# Substitutions in an antibody Fv against a bacterial monooxygenase

Target, an antibiotic biosynthesis monooxygenase from Gammaproteobacteria: MSEITLQGYILVPEEDLAAVVAELPMHIALTLQESGCKAFEVTQDSGDARIFRVYEKFSNRSAFEAHQSRVEGSLWGSITANAERHYDISEGS

Starting Fv: VH: QVQLVESGGGLVKPGGSLRLSCAASGFTFSSSAASWVRQAPGKGLEWVGRIISTKYVVTTDYAAPVKGRFTFSRDDSKNTLYLQMSSLKTEDTALYYCTTLVPSPSGYLPYSEYWGQGTLVTVSS VL: DIQMTQSPSSLSASVGDRVTITCRASQSVVLFLNWYQQKPGKAPKFLIYAYYNLAGGVPSRFRGSGSGTDFTLTISSLQPEDFATYYCQQNFGYPYTFGQGTKVEIK

Computed backbone of the complex, before any changes:
């Protein structure tokens, strides 16, 4: 079974910060309920409020792709549509 | 400076309606995360609901006791958030606060949450 | 709904005392726990967010700690202006819920 790990960060435009901070808990809660989610951590950077550091682990690529599809159609996806994404994705372990 | 000023509270009979206003300065509701929180006399705090707004998205969520009776709306020309209350009950008697989350400028922490001074709603026959 | 239980409901303390208030959630709120301070006749003041981060302008004698279901607010050396009621709040799941409050009174 090839686990998928995503880590990195997003850079959120200032005008979207209030919405992102407000919706982040729900985004985490919904992701932790997904089948195949092994870890999901998002934390705001202590030095730059626009940066949210992300660590995700999914049991396989199918679970990871299901997560991405749900996010694309979610409120979180809409709120973060203009964020820059800086991710490293790896398979295995 | 961020300020929130609530208004529109008063005495109303059970079954009645009332609209509360929350006028803002120092930020805009059109790109914000705001809530209403109430406090019955001598009691603790109770979350009523939230409205999250971006340039393209507006979403609301309500606490179960008020769902279907309370509705949020926004007037961007007046930078004002409204709480429309209907089918009021005596248990809705409370001081109603408007709150908003204001993130720090780019690259800096912490963000702040601002509260108005509240507007009193009394539901009594 | 996620129930928040604070302990104690009230306490008496002197200026300079170390004060500890606890907050227990009925289920994990991960790290999404806030603290508020409220003085009589005033709106609540945002004190701590995401369990340990001090809000702007909050003195360093305030400290938040914990995770999951168990959280603590500590005031290391109580000052005259700290006599107030303190509330925890989870903002992990809707509806957001508050603890019942802890009143800190002068001894």
């Amino acid at each position: 079974m090839s686990e998928i790990t995503l880590q990195g960060y997003i850079l959120v435009p200032e005008e979207d910060l209030a919405a992102v901070v407000a919706e982040l808990p729900m985004h985490i809660a919904l992701t932790l309920q997904e089948s195949g989610c092994k870890a999901f951590e998002v934390t705001q950077d202590s030095g730059d409020a626009r940066i949210f550091r992300v660590y995700e682990k999914f049991s396989n690529r199918s679970a990871f792709e299901a997560h991405q599809s749900r996010v694309e159609g979610s409120l979180w996806g809409s709120i973060t549509a203009n964020a820059e994404r800086h991710y490293d994705i790896s398979e295995g372990s | 400076q961020v300020q929130l000023v609530e208004s529109g509270g008063g005495l109303v009979k059970p079954g009645g309606s009332l609209r509360l206003s929350c006028a803002a300065s120092g930020f805009t509701f059109s790109s914000s995360a705001a809530s209403w929180v109430r406090q019955a006399p001598g009691k603790g705090l109770e979350w009523v609901g939230r409205i999250i707004s971006t340039k393209y998205v507006v979403t609301t969520d309500y606490a179960a006791p008020v769902k279907g009776r309370f509705t949020f709306s926004r007037d961007d020309s007046k930078n004002t958030l409204y709480l429309q209350m209907s089918s009021l009950k005596t248990e809705d008697t409370a001081l109603y606060y408007c709150t908003t989350l204001v993130p720090s400028p780019s690259g800096y922490l912490p963000y702040s949450e601002y509260w108005g001074q509240g507007t009193l709603v009394t539901v009594s026959s | 709904d996620i129930q928040m239980t604070q302990s104690p409901s009230s306490l008496s303390a002197s200026v300079g005392d170390r004060v500890t208030i606890t907050c227990r959630a009925s289920q994990s709120v991960v790290l999404f726990l806030n603290w508020y301070q409220q003085k009589p006749g005033k709106a609540p003041k945002f004190l701590i967010y995401a369990y340990y981060n001090l809000a702007g302008g909050v003195p360093s004698r305030f400290r938040g700690s914990g995770s999951g279901t168990d959280f603590t607010l500590t005031i290391s050396s109580l000052q005259p202006e700290d006599f107030a009621t303190y509330y925890c709040q989870q903002n992990f799941g809707y509806p957001y819920t508050f603890g019942q409050g802890t009143k800190v009174e002068i001894k």

The site was mostly helical, running from Glu14 to Leu32, with Leu75, Ser78 and Ile79 alongside and Gln44, Ala49, Arg50 and Asn82 contributing from a strand and loops. It offered small hydrophobic side chains interspersed with acidic ones.

All structures were predicted, and every binding outcome was computed from their interfaces rather than measured. Each round modified the parent, the best design up to that point. Binder residues are marked VH or VL and numbered sequentially along each chain; unmarked residues belong to the target.

## Round 1: VH Ser31→Gln, Pro103→Asp and Gly107→Asp

This trio was predicted to bind worse and was dropped. In the parent, VH Ser31 hydrogen-bonded to the Glu15 backbone, VH Pro103 rested on Leu17 and Ala18, and VH Gly107 grazed Asp48, Ala49 and Arg50. The variant could not be placed reliably. Adding carboxylates beside a nonpolar patch on an acidic target may have been costly.

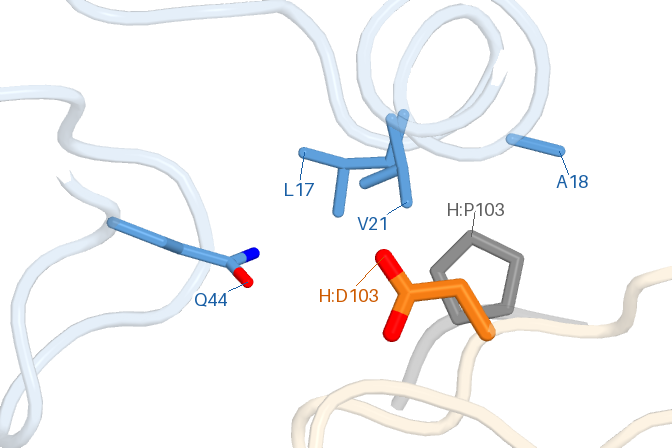
VH Pro103→Asp near Leu17, Ala18, Val21 and Gln44, with the old side chain gray, the new one orange and target residues blue. Throughout, dashed lines are the polar contacts of just the one model drawn; only those that persist from model to model count as bonds in the text.

## Round 2: VL Phe92→Leu

Predicted affinity increased with VL Phe92→Leu, which entered the parent. In CDR-L3, phenylalanine had contacted Ala29, whereas leucine reached Pro25 too, suggesting that a flexible aliphatic group fitted this helix face better than a ring. Elsewhere, VH Lys55 gained a salt bridge to Glu15, while VH Ser31 lost its hydrogen bond.

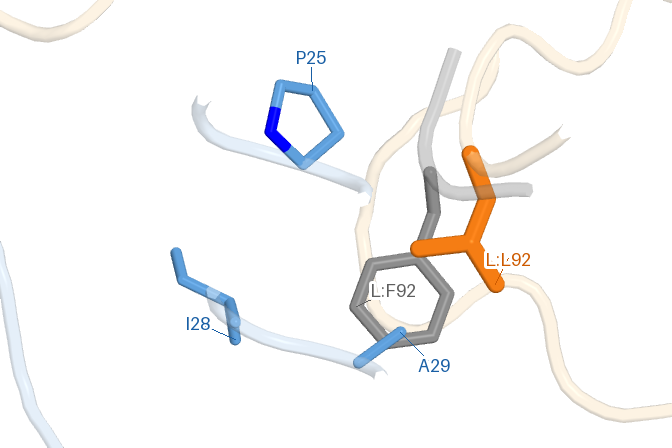
VL Phe92→Leu beside Pro25, Ile28 and Ala29.

## Round 3: VL Phe32→Tyr and Leu92→Tyr

The modelled interface deteriorated sharply, and both tyrosines were discarded. VL Tyr32 kept the contacts with Pro25 and Ile28, but VL Tyr92 held only Ala29. Although VH Thr54 picked up Ile79, VH lost packing on Ala18 and Ala22 and its Glu15 salt bridge. Hydroxyl-bearing rings against this nonpolar surface may have shifted the whole Fv.

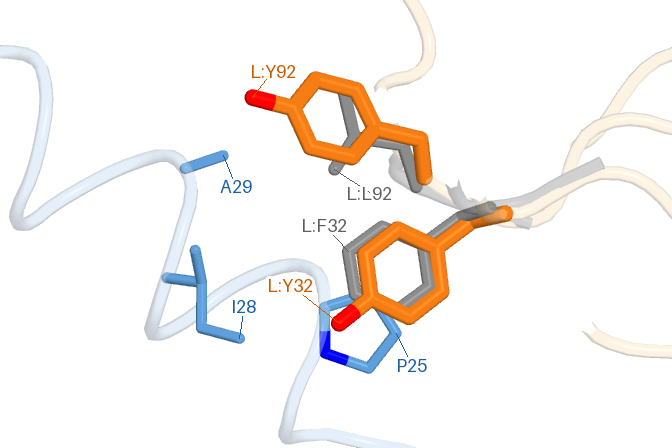
VL Leu92→Tyr and Phe32→Tyr with Pro25, Ile28 and Ala29.

## Round 4: VH Arg50→Leu

With VH Arg50→Leu, the Fv was predicted to bind worse, so arginine stayed. This CDR-H2 residue had formed a salt bridge with Glu23, while leucine, shorter and uncharged, found no lasting partner. The VH Lys55 bridge to Glu15 also disappeared. Charge pairing probably helped anchor this loop.

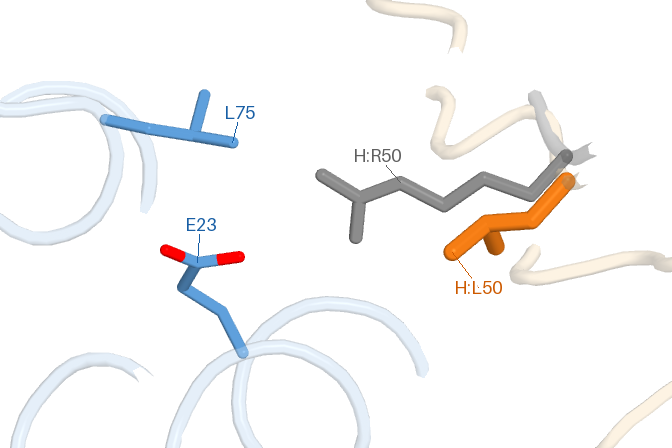
VH Arg50→Leu near Glu23 and Leu75.

## Round 5: VH Thr54→Ile

Predicted affinity decreased steeply for VH Thr54→Ile, and it was rejected. Threonine had only brushed Asp16 and Ala19; isoleucine packed against Asp16 and Ile79, and VH Lys55 against Glu15. However, VH Ala33, Ile52 and Leu101 lost Ala18, Ala22 and Val21, respectively. The extra bulk may have levered VH off the central helix.

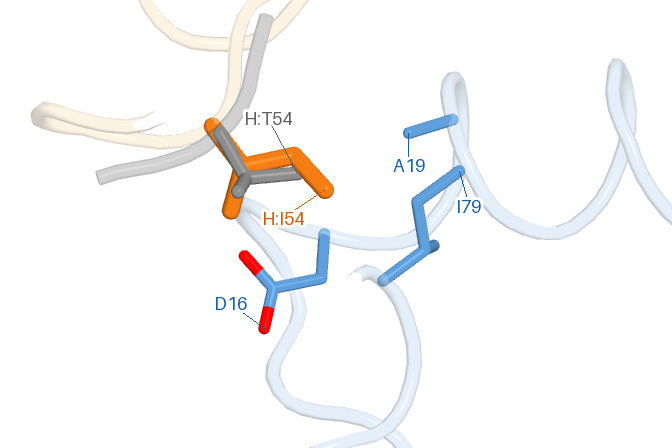
VH Thr54→Ile among Asp16, Ala19 and Ile79.

## Round 6: VH Gly107→Lys and Leu109→Val, VL Tyr96→Gly

The modelled interface deteriorated, leaving the parent unchanged. VH Lys107 merely skimmed Ser46 and Gly47, much as glycine had skimmed Ser46, and neither residue at VH 109 engaged the target steadily. VL Gly96 gave up a faint contact with Ala22. These small differences did not explain the result.

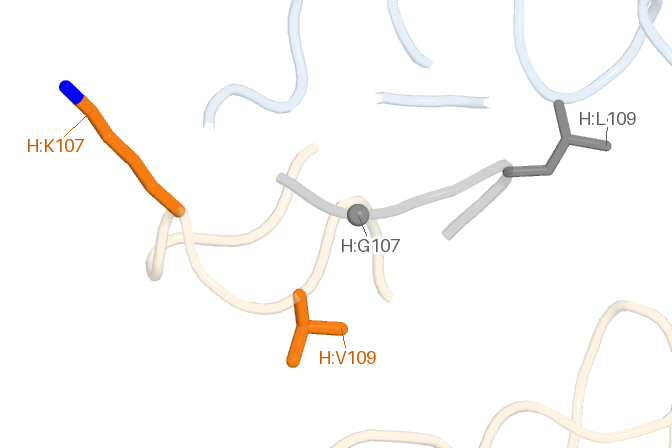
VH Gly107→Lys and Leu109→Val, with the parent laid onto the new pose and no target residue close enough to draw.

## Round 7: VH Tyr56→Ala, Pro103→Gly and Tyr108→Phe, VL Phe32→Leu

This variant was predicted to bind far worse and was set aside. It had no dependable pose. Three of its substitutions shrank side chains that had touched the target: VH Tyr56 at Asn82, VH Pro103 at Leu17 and Ala18, and VL Phe32 at Pro25 and Ile28. VH Tyr108 had lacked a stable contact. Cumulative loss of packing was a plausible cause.

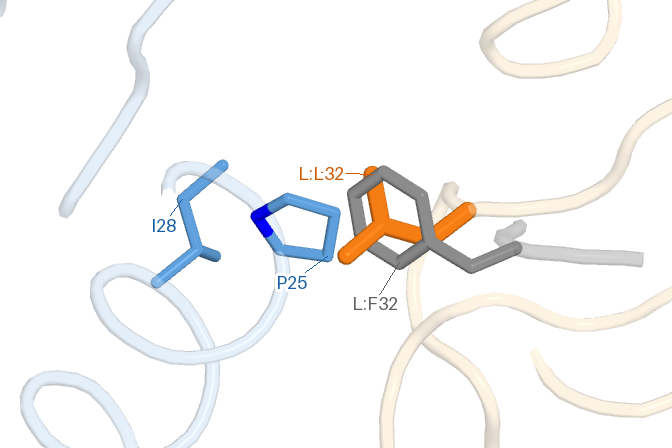
VL Phe32→Leu beside Pro25 and Ile28.

## Round 8: VH Ser31→Thr and Pro105→Leu

The modelled interface improved, and the parent took both substitutions. In CDR-H1, VH Thr31 lay against Glu15 as serine had. In CDR-H3, proline had been marginally near Asp48 and Ala49, whereas VH Leu105 packed on Glu14, presumably against its methylene groups. That added reach could explain the gain, although neither substitution was tested alone.

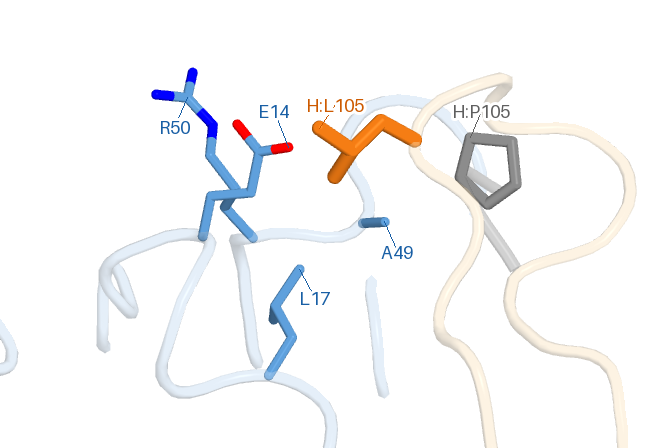
VH Pro105→Leu with Glu14, Leu17, Ala49 and Arg50.

## Round 9: VH Ala34→Met, Val57→Gly and Ser104→Leu, VL Val29→Ile

A large decrease in predicted affinity ruled out this set. No trustworthy pose emerged. In the parent, VH Val57 had packed on Ser78 and VH Ser104 had grazed Ala49, while the other two positions made no steady contact. Glycine may have removed packing and loosened CDR-H2, but the cause remained unresolved.

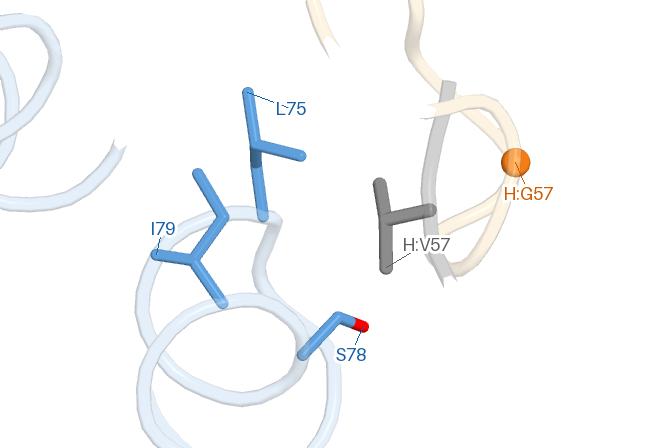
VH Val57→Gly near Leu75, Ser78 and Ile79, with the variant laid onto the parent's pose.

## Round 10: VH Ala33→Val, Thr59→Pro and Leu105→Ile

These substitutions were predicted to bind worse together and were not kept. VH Val33 added Ala22 to its Ala18 contact and VH Ile105 retained Glu14, but VH Pro59 lost threonine's hold on Leu75. CDR-H2 rearranged: VH Ile52 moved from Ala19 to Leu75, and VH Lys55 switched from Glu15 to Asp16. Proline may have distorted the backbone.

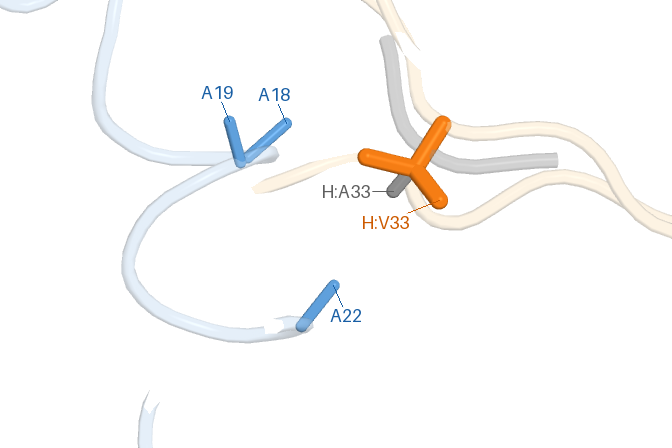
VH Ala33→Val facing Ala18, Ala19 and Ala22.

## Round 11: VH Ala33→Phe, Ile52→Pro and Pro110→Arg, VL Gly93→Gln

Predicted affinity decreased, so the parent stood. VH Phe33 traded Ala18 for Ala19, Ala22, Glu23 and Ile79. VH Arg110 hydrogen-bonded to the backbone of Asp45 and Ser46, and VL Gln93 packed on Met26. Yet VH Pro52 lost isoleucine's contacts with Ala19 and Ala22, CDR-H2 released Ser78 and Leu75, and VH Lys55 again switched to Asp16. The new contacts apparently could not compensate for that loop's displacement.

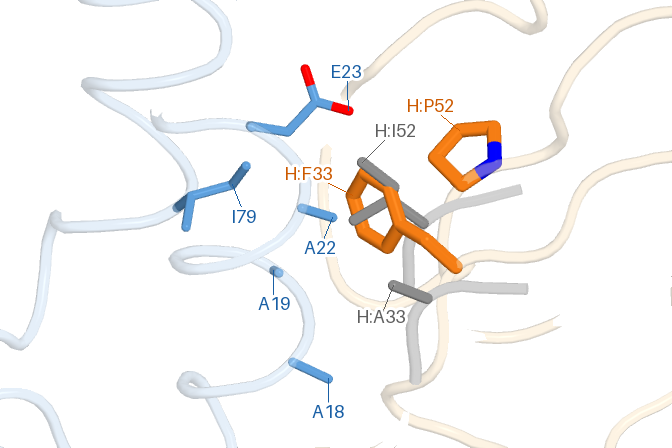
VH Ala33→Phe and Ile52→Pro with Ala18, Ala19, Ala22, Glu23 and Ile79.

## Round 12: VL Asn91→Tyr and Pro95→Ser

Predicted affinity was essentially unchanged, and the pair was not adopted. VL Tyr91 turned a glancing contact with Pro25 into packing, and VL Tyr94 gained packing on Glu23. VL 95 stayed uninvolved with the target. The added contacts brought no clear net benefit.

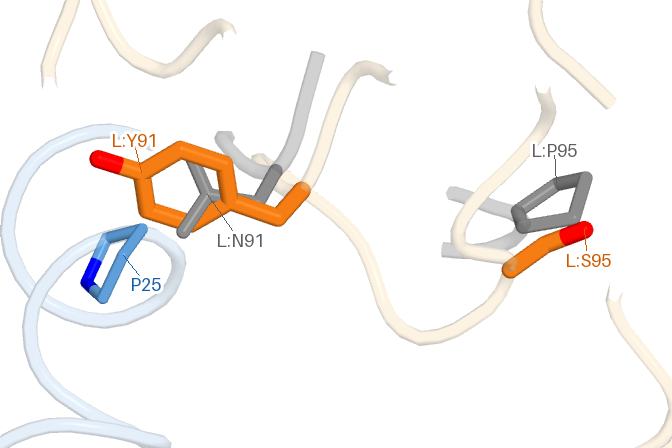
VL Asn91→Tyr and Pro95→Ser, shown with Pro25.

## Round 13: VH Pro110→Leu, VL Val29→Ile and Gly93→Leu

The modelled interface held about level, and the parent was retained. VH Leu110 packed on Gln44, which proline had scarcely reached. VL Leu93 covered Met26 and Ala29, where glycine had only brushed Met26. VL 29 still made no steady contact. Again, more packing did not ensure a gain.

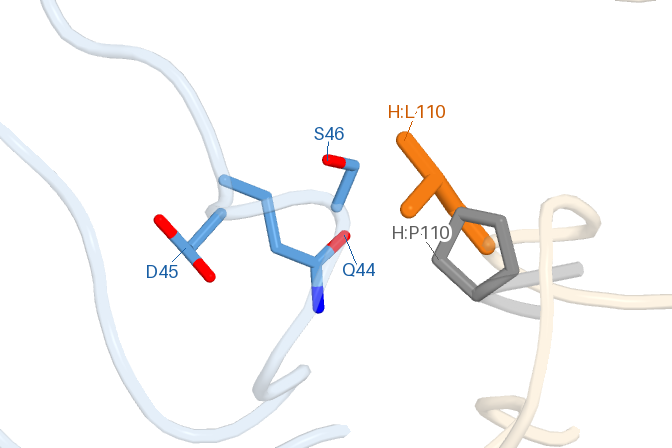
VH Pro110→Leu beside Gln44, Asp45 and Ser46.

## Round 14: VH Val57→Ile

VH Val57→Ile was predicted to bind about as well as the parent, which kept valine. Packing on Ser78 gave way to light contacts with Leu75, Ser78 and Ile79. This position seemed to tolerate either β-branched hydrophobic residue.

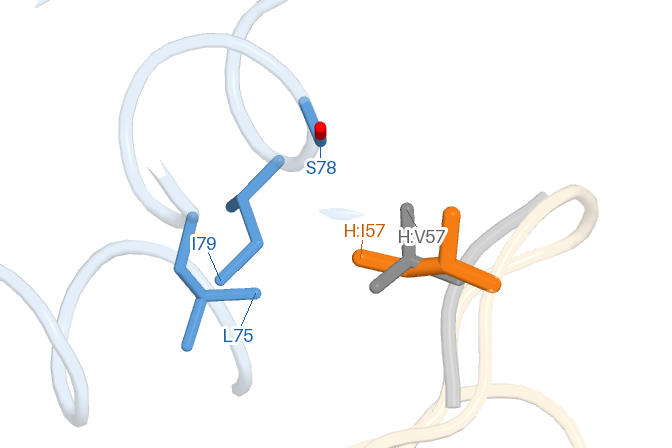
VH Val57→Ile near Leu75, Ser78 and Ile79.

## Round 15: VH Ser53→Trp and Tyr111→Ile

The modelled interface deteriorated, and neither substitution survived. VH Trp53 lost serine's slight contact with Ala19, while VH Ile111 still packed on Val21, as tyrosine had. VH Thr31 gained a hydrogen bond to the Glu15 backbone, and VH Pro110 packed on Gln44. The contacts left the decline unexplained.

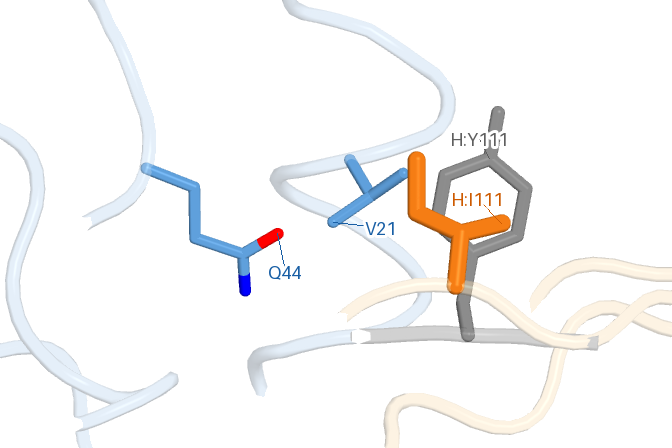
VH Tyr111→Ile with Val21 and Gln44.

## Round 16: VL Phe32→Trp, Asn91→Tyr, Leu92→Ile and Tyr94→Leu

Predicted affinity increased, and all four passed into the parent. VL Trp32 kept Pro25 and Ile28, and VL Tyr91 packed on Pro25. VL Ile92 retained Ala29 but lost Pro25 and a backbone hydrogen bond with Met26. VL Leu94 kept Met26 while giving up a hydrogen bond to Glu23, and VH Thr54 gained Ile79. Better nonpolar fit around Pro25 may have outweighed the lost bonds, though no single substitution could be credited.

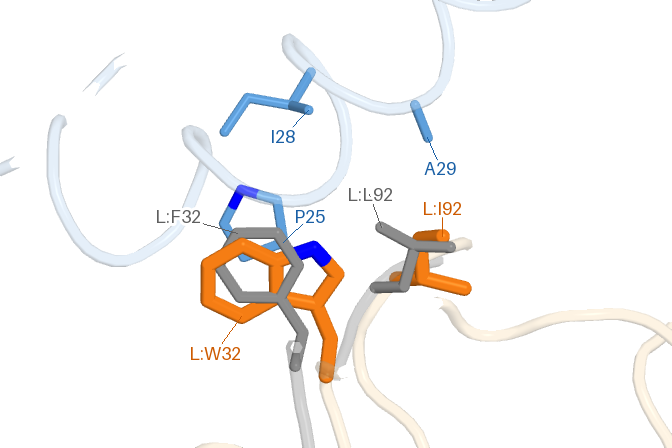
VL Leu92→Ile and Phe32→Trp against Pro25, Ile28 and Ala29.

## Round 17: VH Pro103→Val, VL Val30→Leu and Gly93→Leu

This combination was predicted to bind better and was carried forward. VH Val103 kept Leu17 and exchanged Ala18 for Val21. VL Leu30 came lightly against Ile28 and Leu32, which valine had not engaged, and VL Leu93 packed on Ala29. Together they plausibly covered more hydrophobic surface. VL Leu93 had also appeared in the neutral round 13, so any benefit from it may have depended on context.

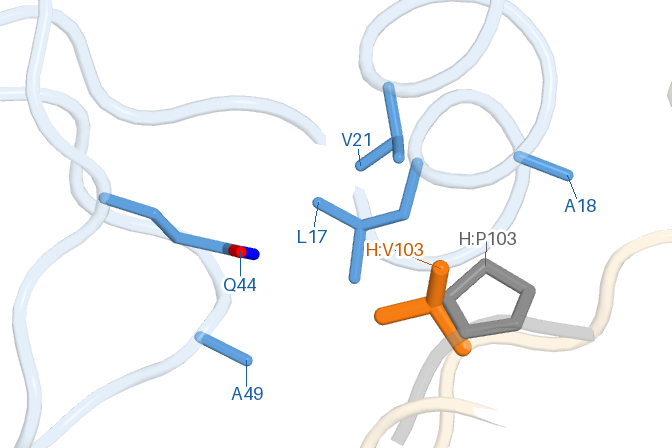
VH Pro103→Val with Leu17, Ala18, Val21, Gln44 and Ala49.

## What the predictions favored

The best design overall came from round 17: VH: QVQLVESGGGLVKPGGSLRLSCAASGFTFSTSAASWVRQAPGKGLEWVGRIISTKYVVTTDYAAPVKGRFTFSRDDSKNTLYLQMSSLKTEDTALYYCTTLVVSLSGYLPYSEYWGQGTLVTVSS VL: DIQMTQSPSSLSASVGDRVTITCRASQSVLLWLNWYQQKPGKAPKFLIYAYYNLAGGVPSRFRGSGSGTDFTLTISSLQPEDFATYYCQQYILLPYTFGQGTKVEIK

It combined VH Thr31, Val103 and Leu105 with VL Leu30, Trp32, Tyr91, Ile92, Leu93 and Leu94. It was predicted to bind far better than the starting Fv, with a confidently modelled interface in which VL 92 again hydrogen-bonded to the Met26 backbone.

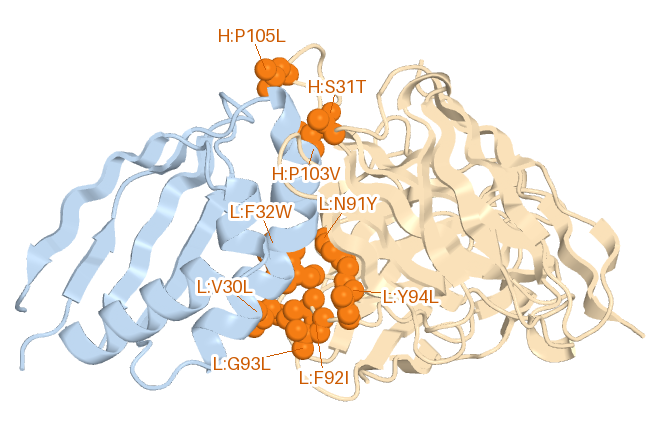
The final complex, with the target pale blue, the binder pale orange and side chains differing from the start as orange spheres.

The predictions favored hydrophobic coverage of the helical face. The best design placed aromatic rings at VL 32 and 91 against Pro25, and aliphatic side chains at VL 92–94 against Met26 and Ala29. VH Leu101, Val103 and Tyr111 covered the patch around Leu17 and Val21, with VH Leu105 reaching Glu14. Positive charges at VH 50 and 55 paired with Glu23 and Glu15, while VH Ala33 and Ile52 fitted against Ala18 and Ala19.

The clearest things to avoid, each tested alone, were leucine in place of VH Arg50, isoleucine at VH 54 and phenylalanine at VL 92. Combined substitutions suggested caution about acidic residues in CDR-H3, proline or glycine in CDR-H2, and larger residues at VH 33. Above all, the predictions favored new contacts that left VH seated on the central helix.